# Side-chain choices in a nanobody against MepK

The starting design was a 118-residue nanobody with no reliably predicted position on its target, the peptidoglycan L,D-endopeptidase MepK from Escherichia coli O6:H1. All structures were predictions, and binding outcomes were computed from their interfaces rather than measured.

Target sequence: TLSTPRPRILTLNNLHTGESIKAEFFDGRGYIQEELAKLNHFFRDYRANKIKSIDPGLFDQLYRLQGLLGTRKPVQLISGYRSIDTNNELRARSRGVAKKSYHTKGQAMDFHIEGIALSNIRKAALSMRAGGVGYYPRSNFVHIDTGPARHW

Starting nanobody: EVQLVESGGGLVQPGGSLTLSCAASGSVSSIDYMAWYRQAPGKKRELVAGILSSGIANYADSVKGRFTISRDNAKNSVYLQMNSLRAEDTAVYYCAVELYRNLSKLHWGQGTLVTVSS

Numbering ran sequentially along each chain, without an antibody scheme. Each candidate made replacements in the current lead, meaning the best binder so far, within its three binding loops (CDR1 to CDR3).

## 1. p.Leu52Glu and p.Ser54Tyr

The first candidate put an acid at Leu52 and an aromatic ring at Ser54, two CDR2 residues with no assignable partners. Our model estimated that the pair diminished binding. The binder's placement stayed uncertain, so contacts offered no explanation, and the starting design was kept.

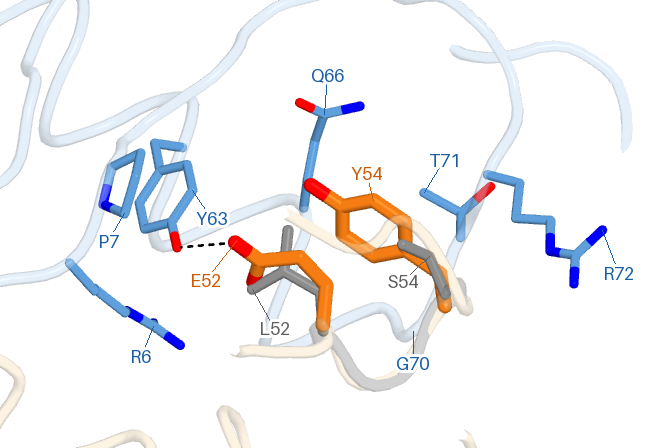
p.Leu52Glu and p.Ser54Tyr, with the old binder overlaid on the new pose, old side chains gray, new ones orange, and target residues including Arg6, Tyr63 and Arg72 blue. Each close-up shows one of several predicted models, with close polar atoms joined by dashes; the text counts only contacts that most of the models share.

## 2. p.Ser29Trp, p.Glu98Tyr and p.Leu103Thr

Aromatics replaced Ser29 in CDR1 and Glu98 in CDR3, while Leu103 in CDR3 became smaller and more polar. None had known contacts. The prediction was that the trio probably impaired binding, and it was dropped. Again, no trustworthy pose emerged to suggest why.

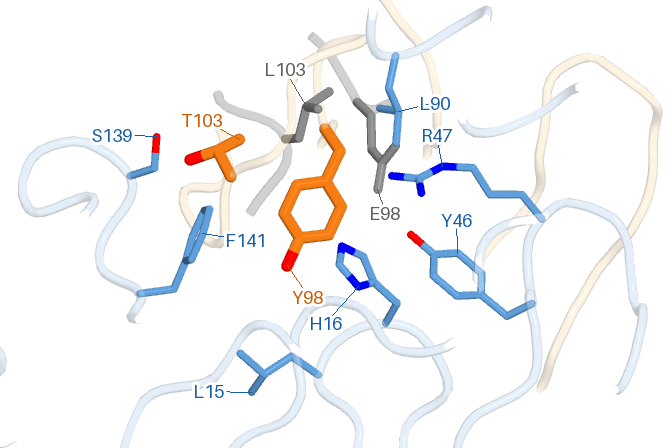
p.Glu98Tyr and p.Leu103Thr, with target residues including His16, Tyr46, Arg47 and Leu90.

## 3. p.Ser54Tyr and p.Leu103Ile

In the still unplaced binder, Ser54 gained a ring and Leu103 became its beta-branched isomer. This candidate was a predicted regression from the current lead and was set aside. Its orientation was too uncertain to reveal a cause.

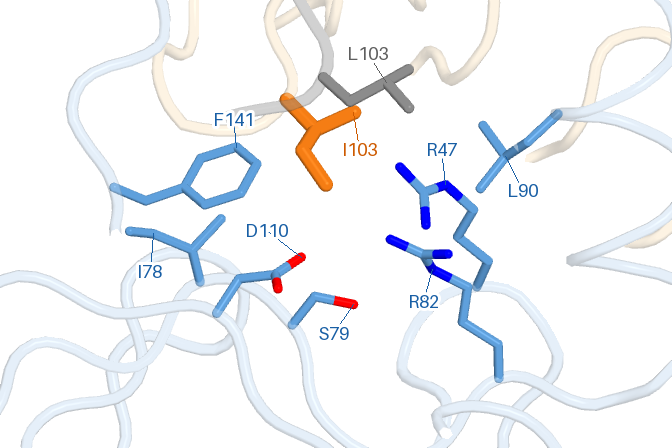
p.Leu103Ile, with target residues including Arg47, Ile78, Leu90 and Phe141.

## 4. p.Glu98Ser, p.Tyr100Arg and p.Ser104Tyr

These replacements, at sites with no established partners, made CDR3 more positive and moved its tyrosine along the loop. Modelled binding worsened, leaving the current lead in place. There was still no dependable interface to interpret.

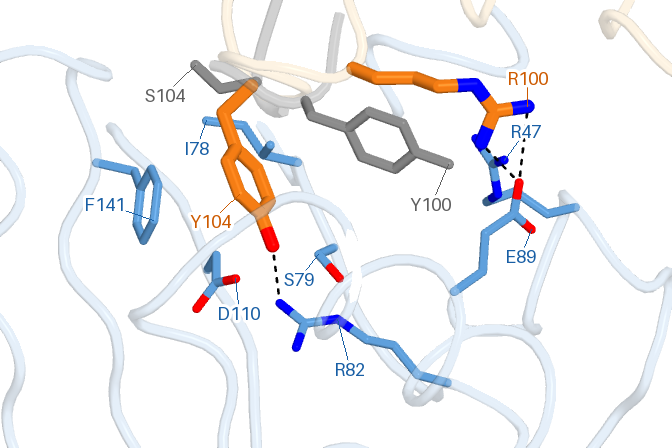
p.Ser104Tyr and p.Tyr100Arg, with target residues including Arg47, Ile78, Glu89 and Phe141.

## 5. p.Ser54Arg and p.Glu98Ala

The binder gained a positive charge at Ser54 and lost a negative one at Glu98, neither of which had defined contacts. The computed outcome for binding was essentially no change, so neither replacement was retained.

Contacts could nevertheless be read. Binder Arg54 lay against target Glu89 and formed a salt bridge with it, while Ala98 found no consistent partner. An attractive charge pair evidently did not guarantee an overall gain.

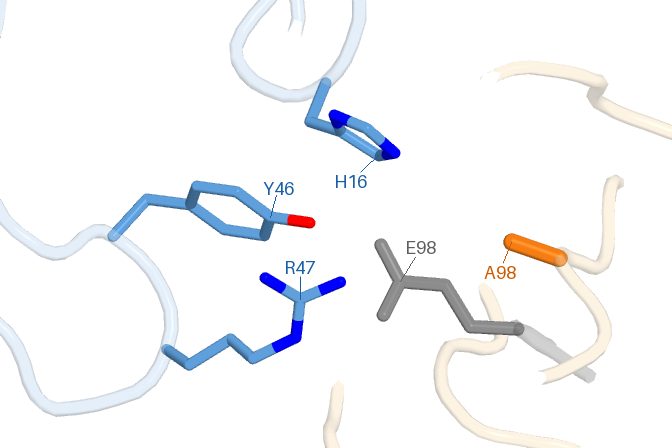
p.Glu98Ala, with target His16, Tyr46 and Arg47.

## 6. p.Ser53Arg, p.Asn58Ser and p.Leu103Ile

In CDR2, Ser53 became long and basic and Asn58 was shortened, while Leu103 in CDR3 became isoleucine. Their earlier contacts were unknown. Our model estimated that these replacements greatly boosted binding, and the candidate became the current lead.

Binder Ser58 hydrogen-bonded to the backbone of target Tyr46 and Arg47 and nestled against Ala48 and Asn49 in the same loop. A short hydroxyl side chain plausibly suited so close an approach. Backbone hydrogen bonds also joined binder Arg53 to target Glu89 and binder Ile103 to target His16. Arg53 rested against target Arg93 despite their like charges. No replacement could take sole credit, and Ile103 had also appeared in the unsuccessful third candidate.

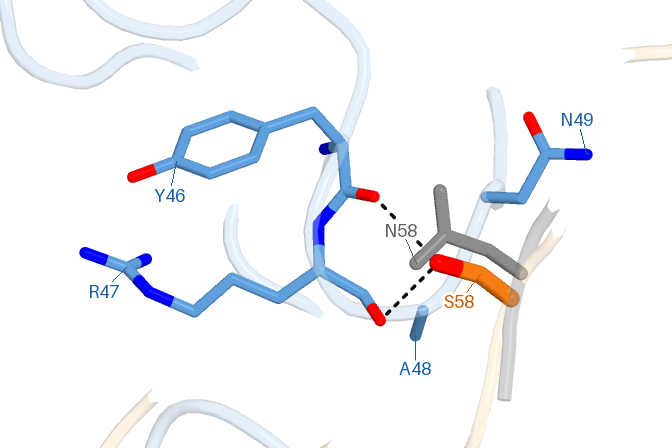
p.Asn58Ser, with target Tyr46, Arg47, Ala48 and Asn49.

## 7. p.Tyr33Glu, p.Arg53Met and p.Glu98Ile

Binder Tyr33 in CDR1 had leaned on target Tyr46 and Arg47, and Arg53 had met target Glu89 and Arg93. Binder Glu98 had touched target His16, hydrogen-bonded to it and to Tyr46, and formed a salt bridge with Arg47. By prediction, replacing all three probably impaired binding severely, and the candidate was discarded.

The binder no longer had a credible pose. Removing aromatic packing and a polar network from the same target patch was a plausible cause, although Met53 might have contributed.

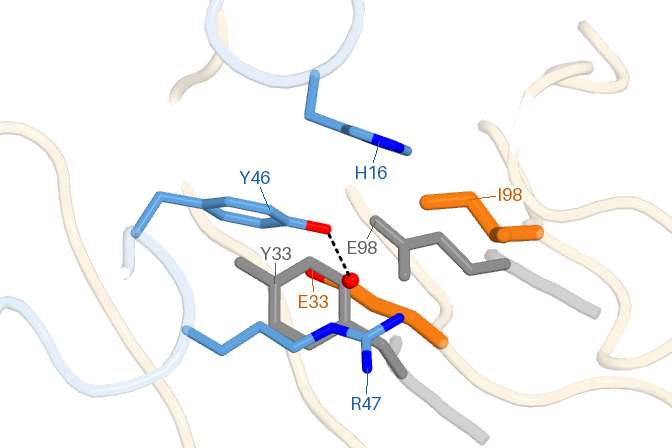
p.Glu98Ile and p.Tyr33Glu, with target His16, Tyr46 and Arg47.

## 8. p.Ser58Gly and p.Ile103Pro

Binder Ser58 had engaged the target loop from Tyr46 to Asn49, and Ile103 had bonded through its backbone to target His16. The pair of replacements was a predicted improvement on the current lead and was carried forward.

Gly58 made a backbone-to-backbone hydrogen bond with target Arg47, whereas Pro103 only grazed target His16 and Arg47. Glycine may have let the two backbones fit together more easily, or proline may have stiffened CDR3. The contacts alone did not account for the gain.

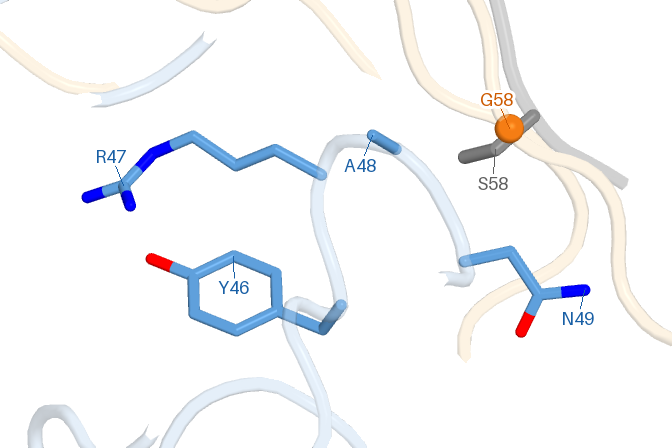
p.Ser58Gly, with target Tyr46, Arg47, Ala48 and Asn49.

## 9. p.Tyr33Trp and p.Glu98Ser

This candidate enlarged Tyr33, which had lain against target Tyr46 and Arg47, and shortened Glu98, which had bonded to both and to target His16. Predicted binding worsened, and the current lead stood.

Trp33 covered all three target residues, but Ser98 made no lasting contact. Elsewhere, binder Ser29 and Asp32 lost their bonds to target Arg93, and binder Leu47 traded packing against target Tyr46 for His16. The larger ring apparently did not make up for the lost polar interactions.

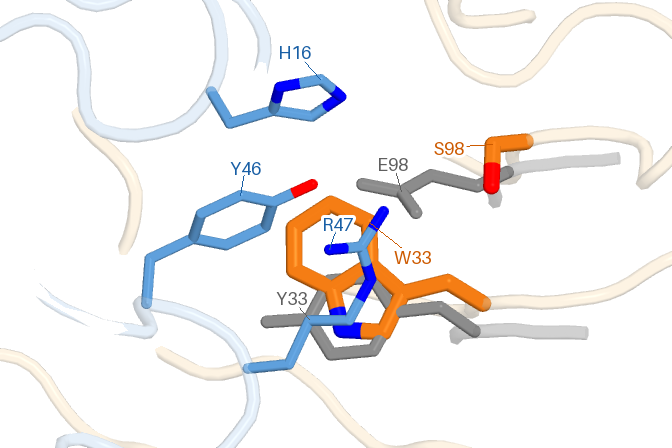
p.Tyr33Trp and p.Glu98Ser, with target His16, Tyr46 and Arg47.

## 10. p.Asp32Ile, p.Gly58Ser and p.Tyr100Ser

Changes were made at Asp32 in CDR1, which had formed a salt bridge with target Arg93, at Tyr100, which had pressed against that arginine, and at Gly58, which had bonded to target Arg47. The expected outcome for binding was about the same, and none was kept.

Ile32 packed against target Leu90 and Arg93, and Ser58 recovered its bonds to the target backbone. Ser100 hydrogen-bonded to the backbone of target Arg93 and, through its own backbone, to target Ser94. Binder Ser104 gained contacts with target His16 and Phe141, but binder Ser29 and Ser54 lost backbone bonds. Gains and losses may have cancelled.

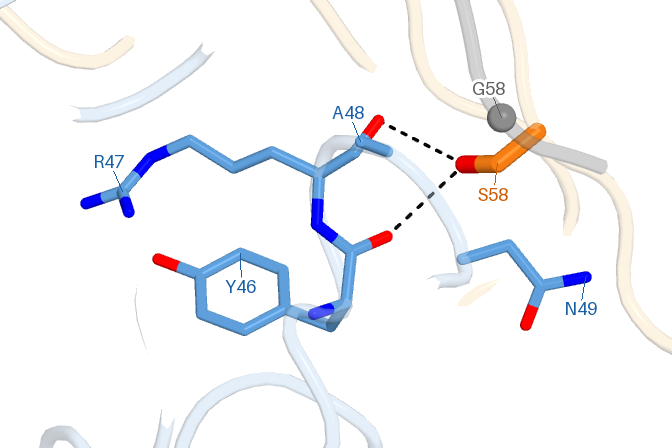
p.Gly58Ser, with target Tyr46, Arg47, Ala48 and Asn49.

## 11. p.Tyr59Ser and p.Ser104Met

Tyr59 in CDR2 had bonded through its backbone to target Asn49, and Ser104 had bonded to the backbone of target Ser139. Our model estimated that replacing them scarcely changed binding, so the current lead remained.

Ser59 preserved the backbone bond, which suggested that the ring was not needed for it. Met104 reached target Ile78, His112 and Asn140. That packing was perhaps offset by losing the serine's bond, along with contacts from binder Asn102 to target Ser139 and binder Leu106 to target His16.

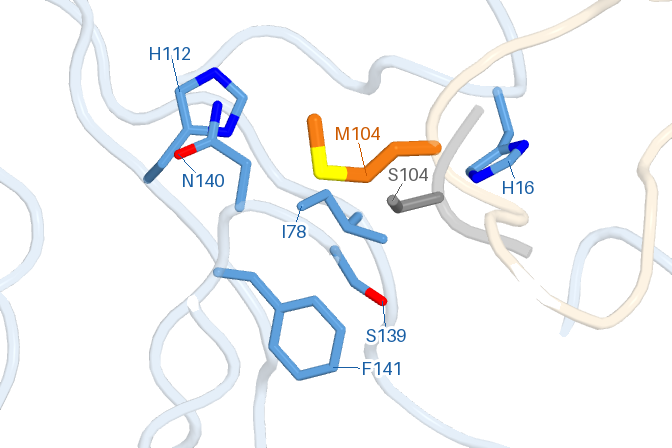
p.Ser104Met, with target residues including Ile78, His112, Ser139 and Asn140.

## 12. p.Tyr100Ser and p.Pro103Ile

Within CDR3, Tyr100 had rested on target Arg93, and Pro103 had only brushed target His16 and Arg47. In the prediction, these replacements probably improved binding slightly, and both entered the current lead.

Ser100 touched target Arg93 and Ser94, bonding to the latter through its own backbone. Ile103 met target Leu90, a natural hydrophobic pairing, and binder Ser104 gained a backbone bond to target His16 and packing against Phe141. Similar contacts had arisen in candidate 10, so serine at position 100 may have helped CDR3 settle, this time with the Asp32 salt bridge intact.

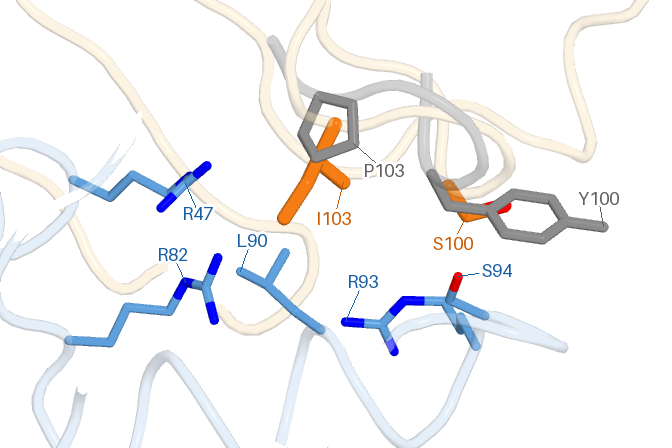
p.Tyr100Ser and p.Pro103Ile, with target residues including Leu90, Arg93 and Ser94.

## 13. p.Glu98Ser and p.Ser104Tyr

Binder Glu98 had bonded to target His16, Tyr46 and Arg47, while Ser104 had contacted target His16 and Phe141. Against the current lead, the candidate showed no appreciable change in predicted binding and was not adopted.

Ser98 again lacked a stable partner, and binder Asp32 lost its salt bridge. Tyr104 kept the serine's contacts and added target Ile78, while binder Ile103 gained a backbone bond to target Arg47. These additions may have compensated for the missing glutamate.

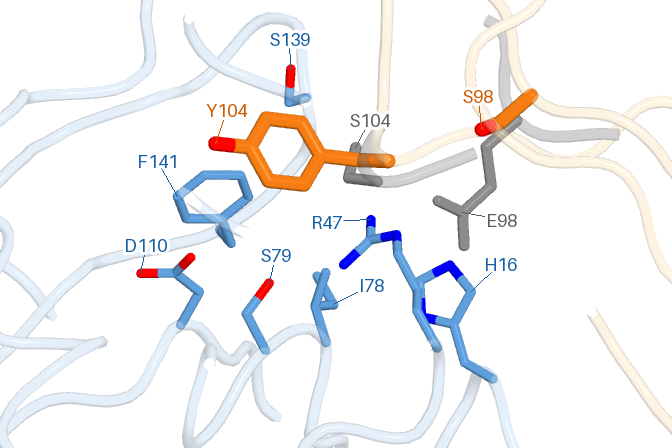
p.Ser104Tyr and p.Glu98Ser, with target residues including His16, Arg47, Ile78 and Phe141.

## 14. p.Tyr33Trp and p.Ser104Tyr

Larger side chains replaced Tyr33, which had sat against target Tyr46 and Arg47, and Ser104, which had met target His16 and Phe141. Modelled binding held roughly level, and the current lead was retained.

Trp33 kept the packing and added a hydrogen bond to the backbone of target Arg47. Tyr104 lay against target Ser139 and Phe141 but lacked the His16 bond. CDR2 packing shifted, and binder Asp32 again lost its salt bridge. The added bulk seemed mainly to exchange one set of contacts for another.

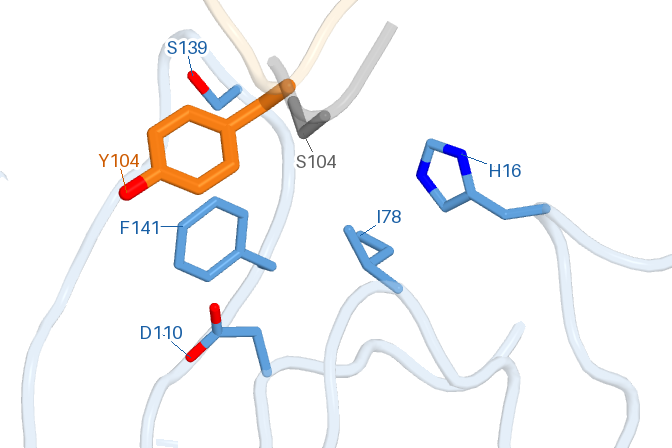
p.Ser104Tyr, with target residues including His16, Ser139 and Phe141.

## The resulting design and the target's preferences

Candidate 12 was the best overall, with far better predicted binding than the start and a confidently modelled interface. Its net replacements were p.Ser53Arg, p.Asn58Gly, p.Tyr100Ser and p.Leu103Ile.

Final nanobody: EVQLVESGGGLVQPGGSLTLSCAASGSVSSIDYMAWYRQAPGKKRELVAGILRSGIAGYADSVKGRFTISRDNAKNSVYLQMNSLRAEDTAVYYCAVELSRNISKLHWGQGTLVTVSS

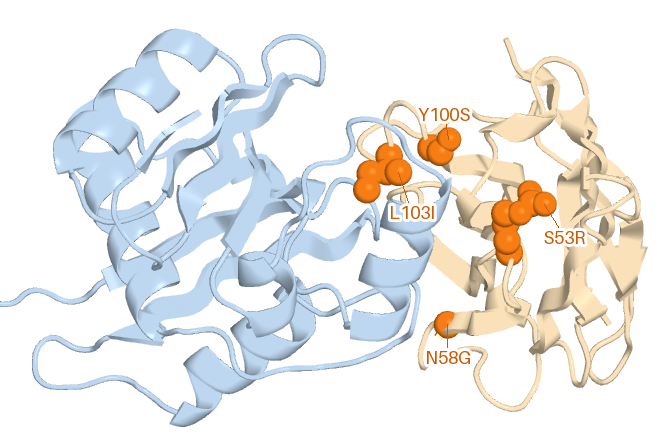
The whole final complex, with the target pale blue, the binder pale orange and side chains that differ from the start as orange spheres.

Around target His16, Tyr46 and Arg47, the predictions favored an aromatic residue at binder position 33, glutamate at 98 and a small residue at 58, either glycine or serine. The binder's framework helped too, with Tyr37, Lys44 and Leu47 bonding to target His16, Ser20 and Thr17, respectively.

Along the target stretch from Glu89 to Ser94, the favored combination placed binder Leu52, Arg53 and Ser54 at Glu89, acidic Asp32 and small, polar Ser100 at Arg93, and hydrophobic Ile103 at Leu90. Because replacements always came in groups, these individual preferences remained inferences.

The predictions argued most strongly against stripping Tyr33, Arg53 and Glu98 together. No candidate lacking Glu98 improved, although its loss was sometimes tolerated. Extra bulk at binder position 33 or 104 brought no net predicted gain, so the favored choice was to keep tyrosine and serine there and preserve the surrounding polar contacts.